Side-chain replacements in a nanobody against a four helix bundle protein

The target is a four helix bundle protein from the FCB group: MNKSDFIEVLKQRTKQLAIDVIHMYDKIQKTDATRIIGRQLIRSVTSTAANYRATCIARSQKEFFSKISIVVEEADETLFWLEILKEANFASSETIDPLINETLEILKIMSKARKNAGNN

The starting nanobody, numbered sequentially along its chain: QLQLVESGGGLVQPGGSLRLSCEASGFTNGDYSVYWYRQAPGKQRELVAFISTGISKLYADSVKGRFTISRDNAKNTVYLQMNSLRPEDTAIYYCVTSDITSDDFPEYWGKGTPVTVSS

None of these binders has been made or tested, so all structures and binding effects are computed predictions.

Problem 1. In the starting nanobody, Ser33 of CDR1 hydrogen-bonds to target Glu105, and Thr53 of CDR2 rests against the same glutamate. What does S33M/T53S do?

Solution. Predicted binding is improved, and this mutant becomes the working design, the base for further replacements. Met33 lies against target Ile109, while Ser53 hydrogen-bonds to Glu105 through both backbone and side chain. Adding a nonpolar contact while keeping Glu105 bonded probably helps, though neither replacement can be credited alone.

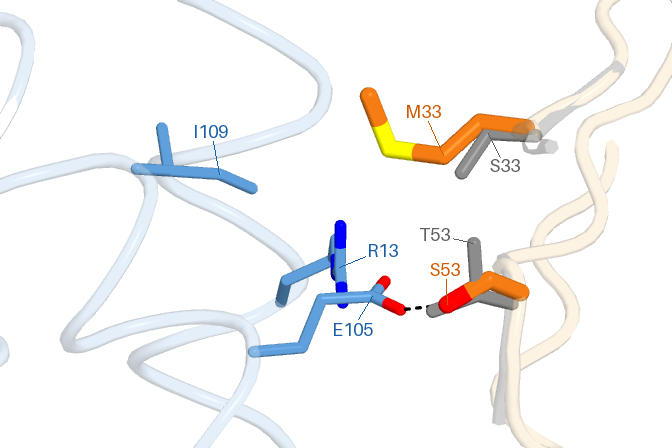
S33M/T53S near target Arg13, Glu105 and Ile109, with old side chains gray, new ones orange and target residues blue. Here and below, any dashes link polar atoms that lie close in one sampled model; a bond that most other predictions lack is treated as absent in the text.

Problem 2. Binder Met33 touches target Ile109, and Phe105 in CDR3 touches target Phe6, Ile109 and Lys112. How does M33V/F105W fare?

Solution. The predicted effect is strongly negative. No reliable binding arrangement emerges. Valine may be too short or tryptophan too bulky.

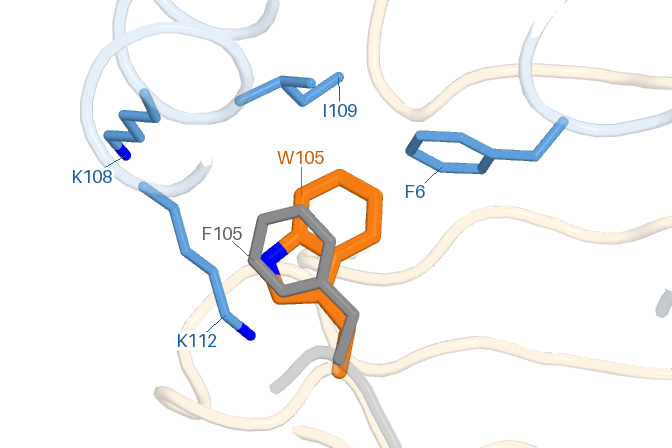
F105W with target Phe6, Lys108, Ile109 and Lys112.

Problem 3. Phe50 in CDR2 lies against target Val9 and Arg13. What follows from F50E?

Solution. Predicted binding is greatly reduced, and the nanobody's placement becomes uncertain. Glutamate could in principle pair with arginine, but this patch seems to need the ring's broad nonpolar surface.

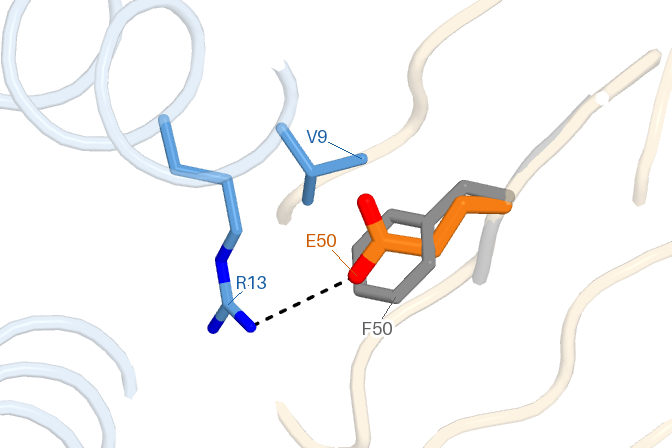
F50E with target Val9 and Arg13.

Problem 4. In CDR2, Ser52 grazes target Arg13, Glu102 and Glu105, while Ser56 hydrogen-bonds to Glu102. What is the effect of S52R/S56H?

Solution. This mutant is far inferior by the score. Its complex cannot be modelled reliably. The larger side chains may crowd a site that suits serines, at the cost of the hydrogen bond.

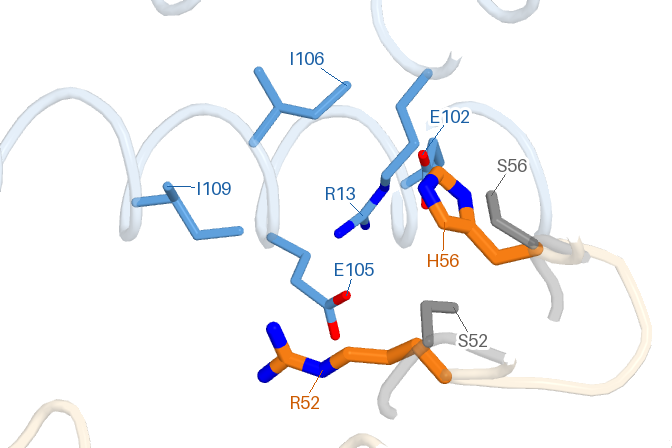
S52R/S56H with target Arg13, Glu102 and Glu105.

Problem 5. Binder Phe105 contacts target Phe6, Ile109 and Lys112. What happens when F105D exchanges its ring for a small acid?

Solution. Predicted binding is essentially unchanged, and the working design keeps phenylalanine. Asp105 forms a salt bridge with target Lys112, which plausibly offsets the lost packing.

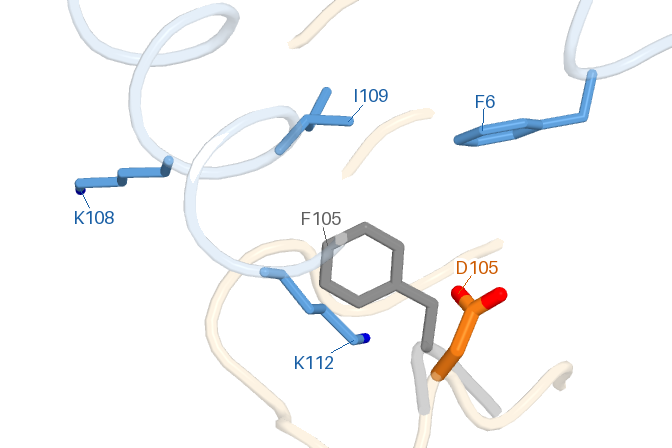
F105D with target Phe6, Lys108, Ile109 and Lys112.

Problem 6. Binder Ser53 hydrogen-bonds to target Glu105, and Ser102 in CDR3 only brushes target Lys112. How does S53K/S102Q compare?

Solution. The pair is predicted to weaken binding. Lys53 lies against Glu105 and forms a salt bridge with it, Gln102 finds no lasting partner, and binder Ile100 gains contact with target Ile109. The bridge may be a poor trade for serine's hydrogen bonds, though Gln102 could also contribute.

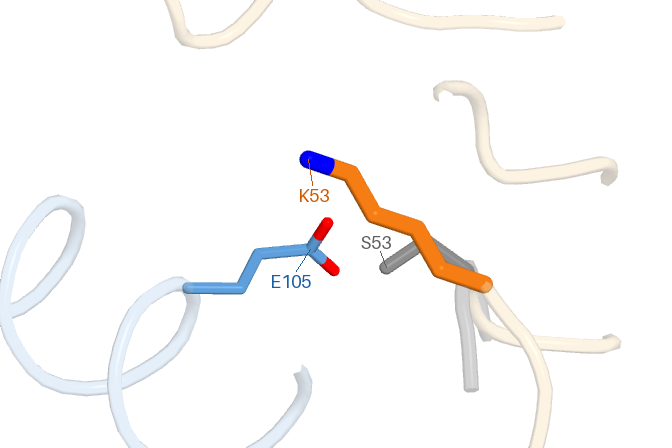
S53K with target Glu105.

Problem 7. S53D/D103A changes the same Glu105-bonding serine along with CDR3 Asp103, which scarcely reaches target Lys112. What results?

Solution. Predicted binding is sharply reduced, with no dependable model of the complex. Repulsion between Asp53 and target Glu105 is a reasonable explanation, but the alanine's share is unknown.

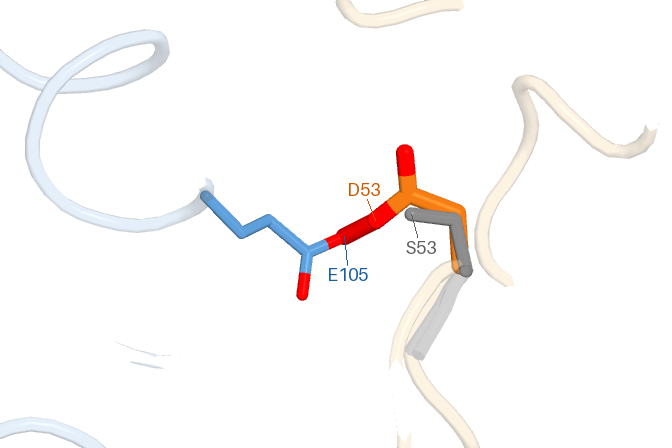
S53D with target Glu105.

Problem 8. Binder Met33 meets target Ile109, and Leu58 in CDR2 meets target Val9 and Gln12. What does M33I/L58F do?

Solution. It is predicted to weaken binding greatly. The nanobody has no well-defined placement. Both positions remain hydrophobic, so shape may be the difficulty, whether isoleucine's branching or phenylalanine's bulk.

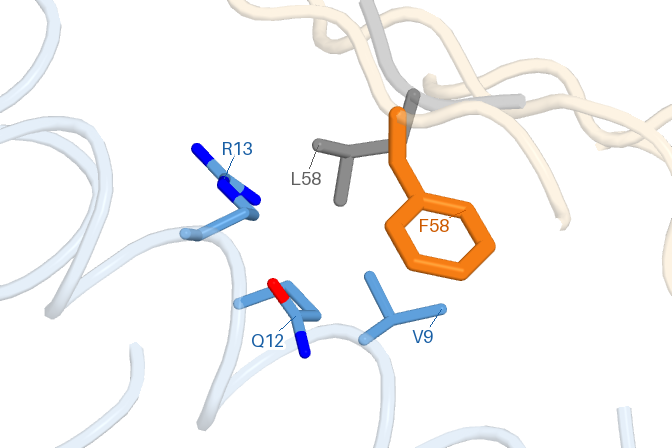
L58F with target Val9, Gln12 and Arg13.

Problem 9. In CDR3, Ile100 rests on target Glu105, while Thr101 makes no consistent contact. How does I100L/T101D fare?

Solution. The predicted effect is positive, and both replacements enter the working design. Leu100 touches target Ile109 as well as Glu105, and Asp101 forms a salt bridge with target Lys108. Together these gains apparently outweigh two costs: binder Asp31 now sits near the like-charged Glu105, and binder Phe105 loses touch with target Phe6.

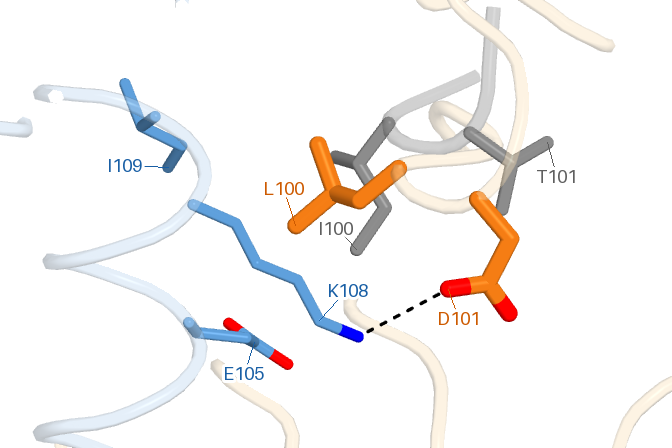
I100L/T101D with target Glu105, Lys108 and Ile109.

Problem 10. Tyr32 in CDR1 skims target Glu105, to which binder Ser53 hydrogen-bonds. What follows from Y32E/S53F?

Solution. By the score, the mutant is much inferior. No trustworthy structure results. Phenylalanine lacks serine's hydroxyl, and Glu32 would bring more negative charge near Glu105, so either could be responsible.

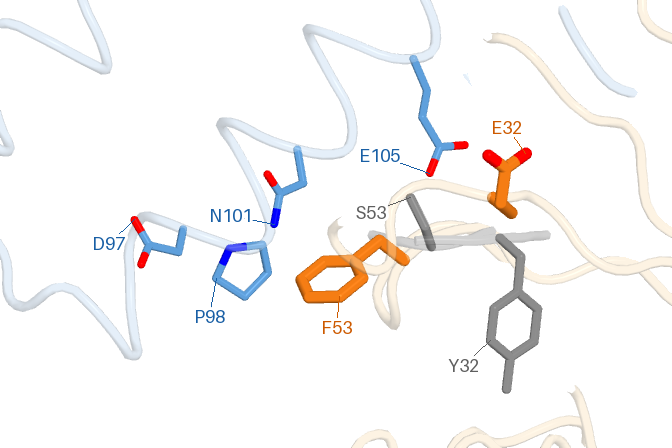
Y32E/S53F with target Asp97, Pro98, Asn101 and Glu105.

Problem 11. Gly54 in CDR2 lightly touches target Pro98, Asn101 and Glu102. What happens when G54L gives it a side chain?

Solution. A large negative effect is predicted, and the binding geometry is unresolved. There may be no room for leucine, or the loop may need glycine's backbone flexibility.

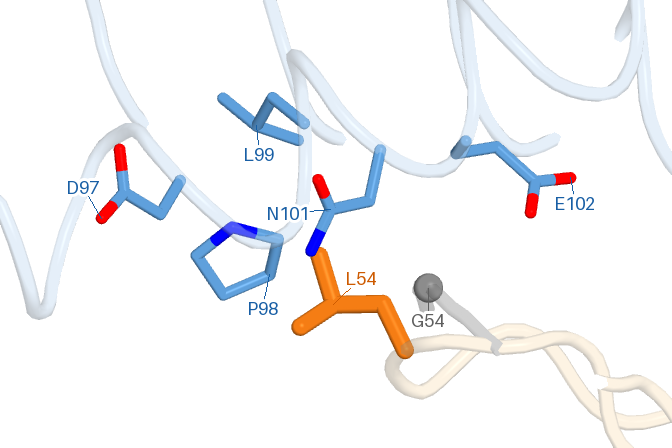
G54L with target Pro98, Asn101 and Glu102.

Problem 12. Tyr35 in CDR1 sits against target Met1 and Val9. What is the effect of Y35D?

Solution. Predicted binding is severely reduced. The nanobody docks differently, with Asp35 forming a salt bridge to target Lys108. Removing the ring from its nonpolar partners probably undermines the original arrangement by more than the bridge repays.

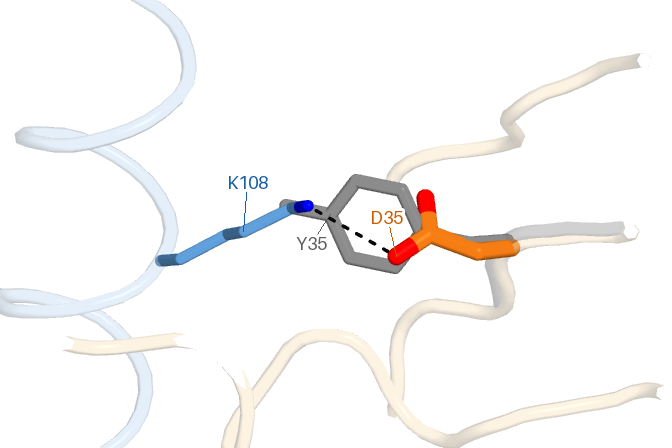
Y35D with target Lys108.

Problem 13. Binder Tyr35 contacts target Met1 and Val9, and binder Phe105 now contacts target Ile109 and Lys112. How does Y35L/F105W compare?

Solution. The replacements are predicted to weaken binding considerably. No clear complex emerges. Leucine may cover less surface than tyrosine, but Trp105 also appears in the unfavorable M33V/F105W, so the cause is ambiguous.

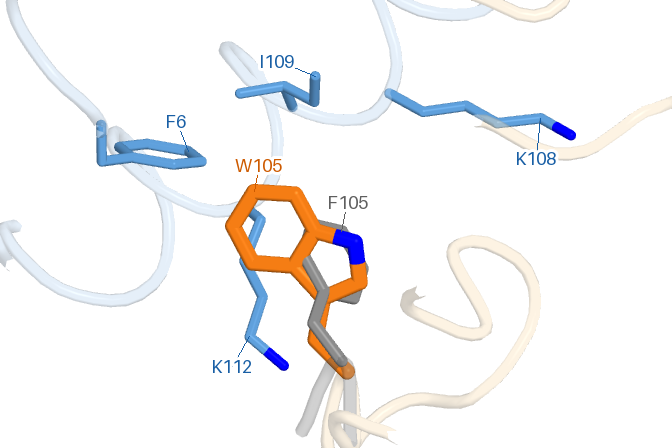
F105W beside target Phe6, Lys108, Ile109 and Lys112.

Problem 14. Y35I/D101Q replaces the ring beside target Met1 and Val9, and the acid paired with target Lys108. What results?

Solution. The predicted effect is heavily negative, leaving no dependable contacts to inspect. Neutral glutamine cannot keep the salt bridge. Still, every replacement of Tyr35 so far accompanies a large loss, suggesting that its ring matters.

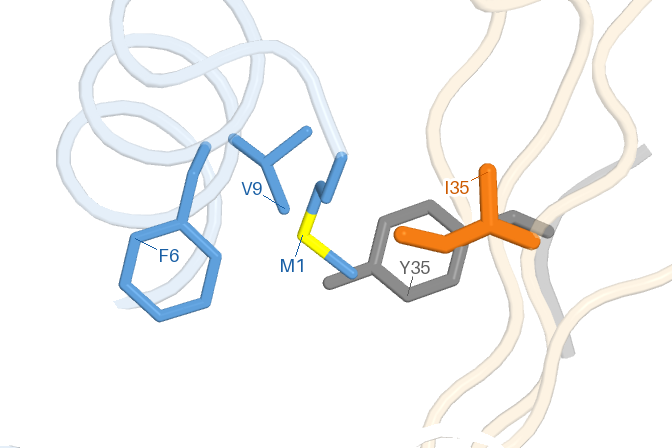
Y35I with target Met1, Phe6 and Val9.

Problem 15. Binder Ser53 holds target Glu105 through backbone and side-chain hydrogen bonds. What does S53V do alone?

Solution. Predicted binding is reduced. Val53 touches target Asn101 and Glu105 without those bonds. Binder Asp31 is no longer close to Glu105, but the lost bonding seems to count for more than the relieved repulsion.

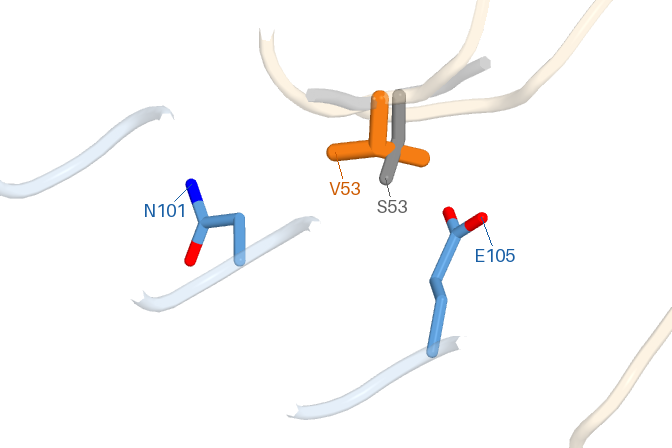
S53V with target Asn101 and Glu105.

Problem 16. Ser98 in CDR3 has no persistent contact with the target. How does S98I fare?

Solution. It is predicted to strengthen binding greatly and joins the working design. Ile98 nestles against target Met1 and Phe6, and the backbone of binder Ile55 gains a hydrogen bond to target Glu102. Isoleucine probably fills a hydrophobic space that serine leaves empty.

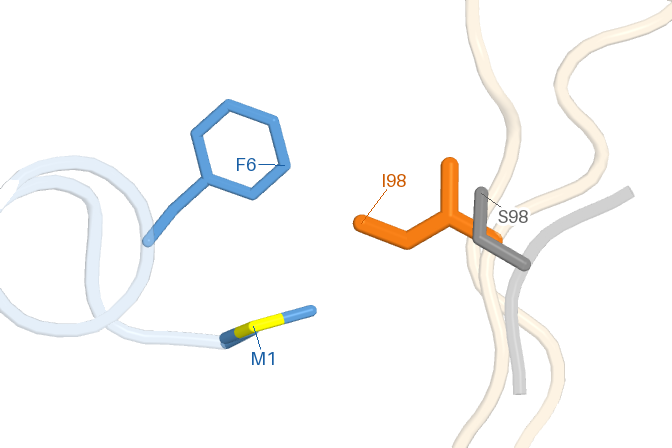
S98I with target Met1 and Phe6.

The best design overall, far superior to the start by the score, carries S33M/T53S/S98I/I100L/T101D: QLQLVESGGGLVQPGGSLRLSCEASGFTNGDYMVYWYRQAPGKQRELVAFISSGISKLYADSVKGRFTISRDNAKNTVYLQMNSLRPEDTAIYYCVTIDLDSDDFPEYWGKGTPVTVSS

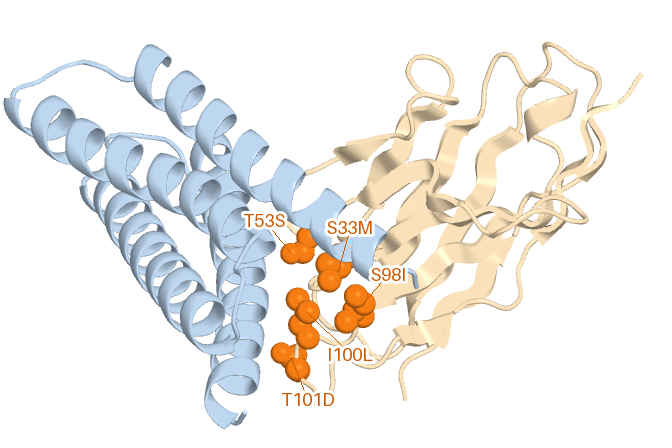
The final complex, with the target pale blue, the binder pale orange and side chains that differ from the start as orange spheres.

Against this target, the predictions favor nonpolar cover for the N-terminal region: binder Ile98 on target Met1 and Phe6, Tyr35 on Met1 and Val9, and Phe50 on Val9 and Arg13. Single replacements support all three positions. In the confidently modelled final complex, binder Tyr37, Glu107 and Trp109 also surround Met1.

Beside target Glu102 and Glu105, they favor small CDR2 residues, with hydrogen-bonding serines at 52, 53 and 56 and glycine at 54. Binder Met33, which finally rests on Glu105, and Leu100 add packing, while Asp101 pairs with target Lys108, although each of these is supported only by paired replacements. Binder position 105 accepts either phenylalanine or aspartate beside target Lys112.

The predictions argue against acids in place of the binder's rings at 35 and 50, bulk at 54, and giving up the hydrogen bonds of Ser53, even in exchange for a salt bridge.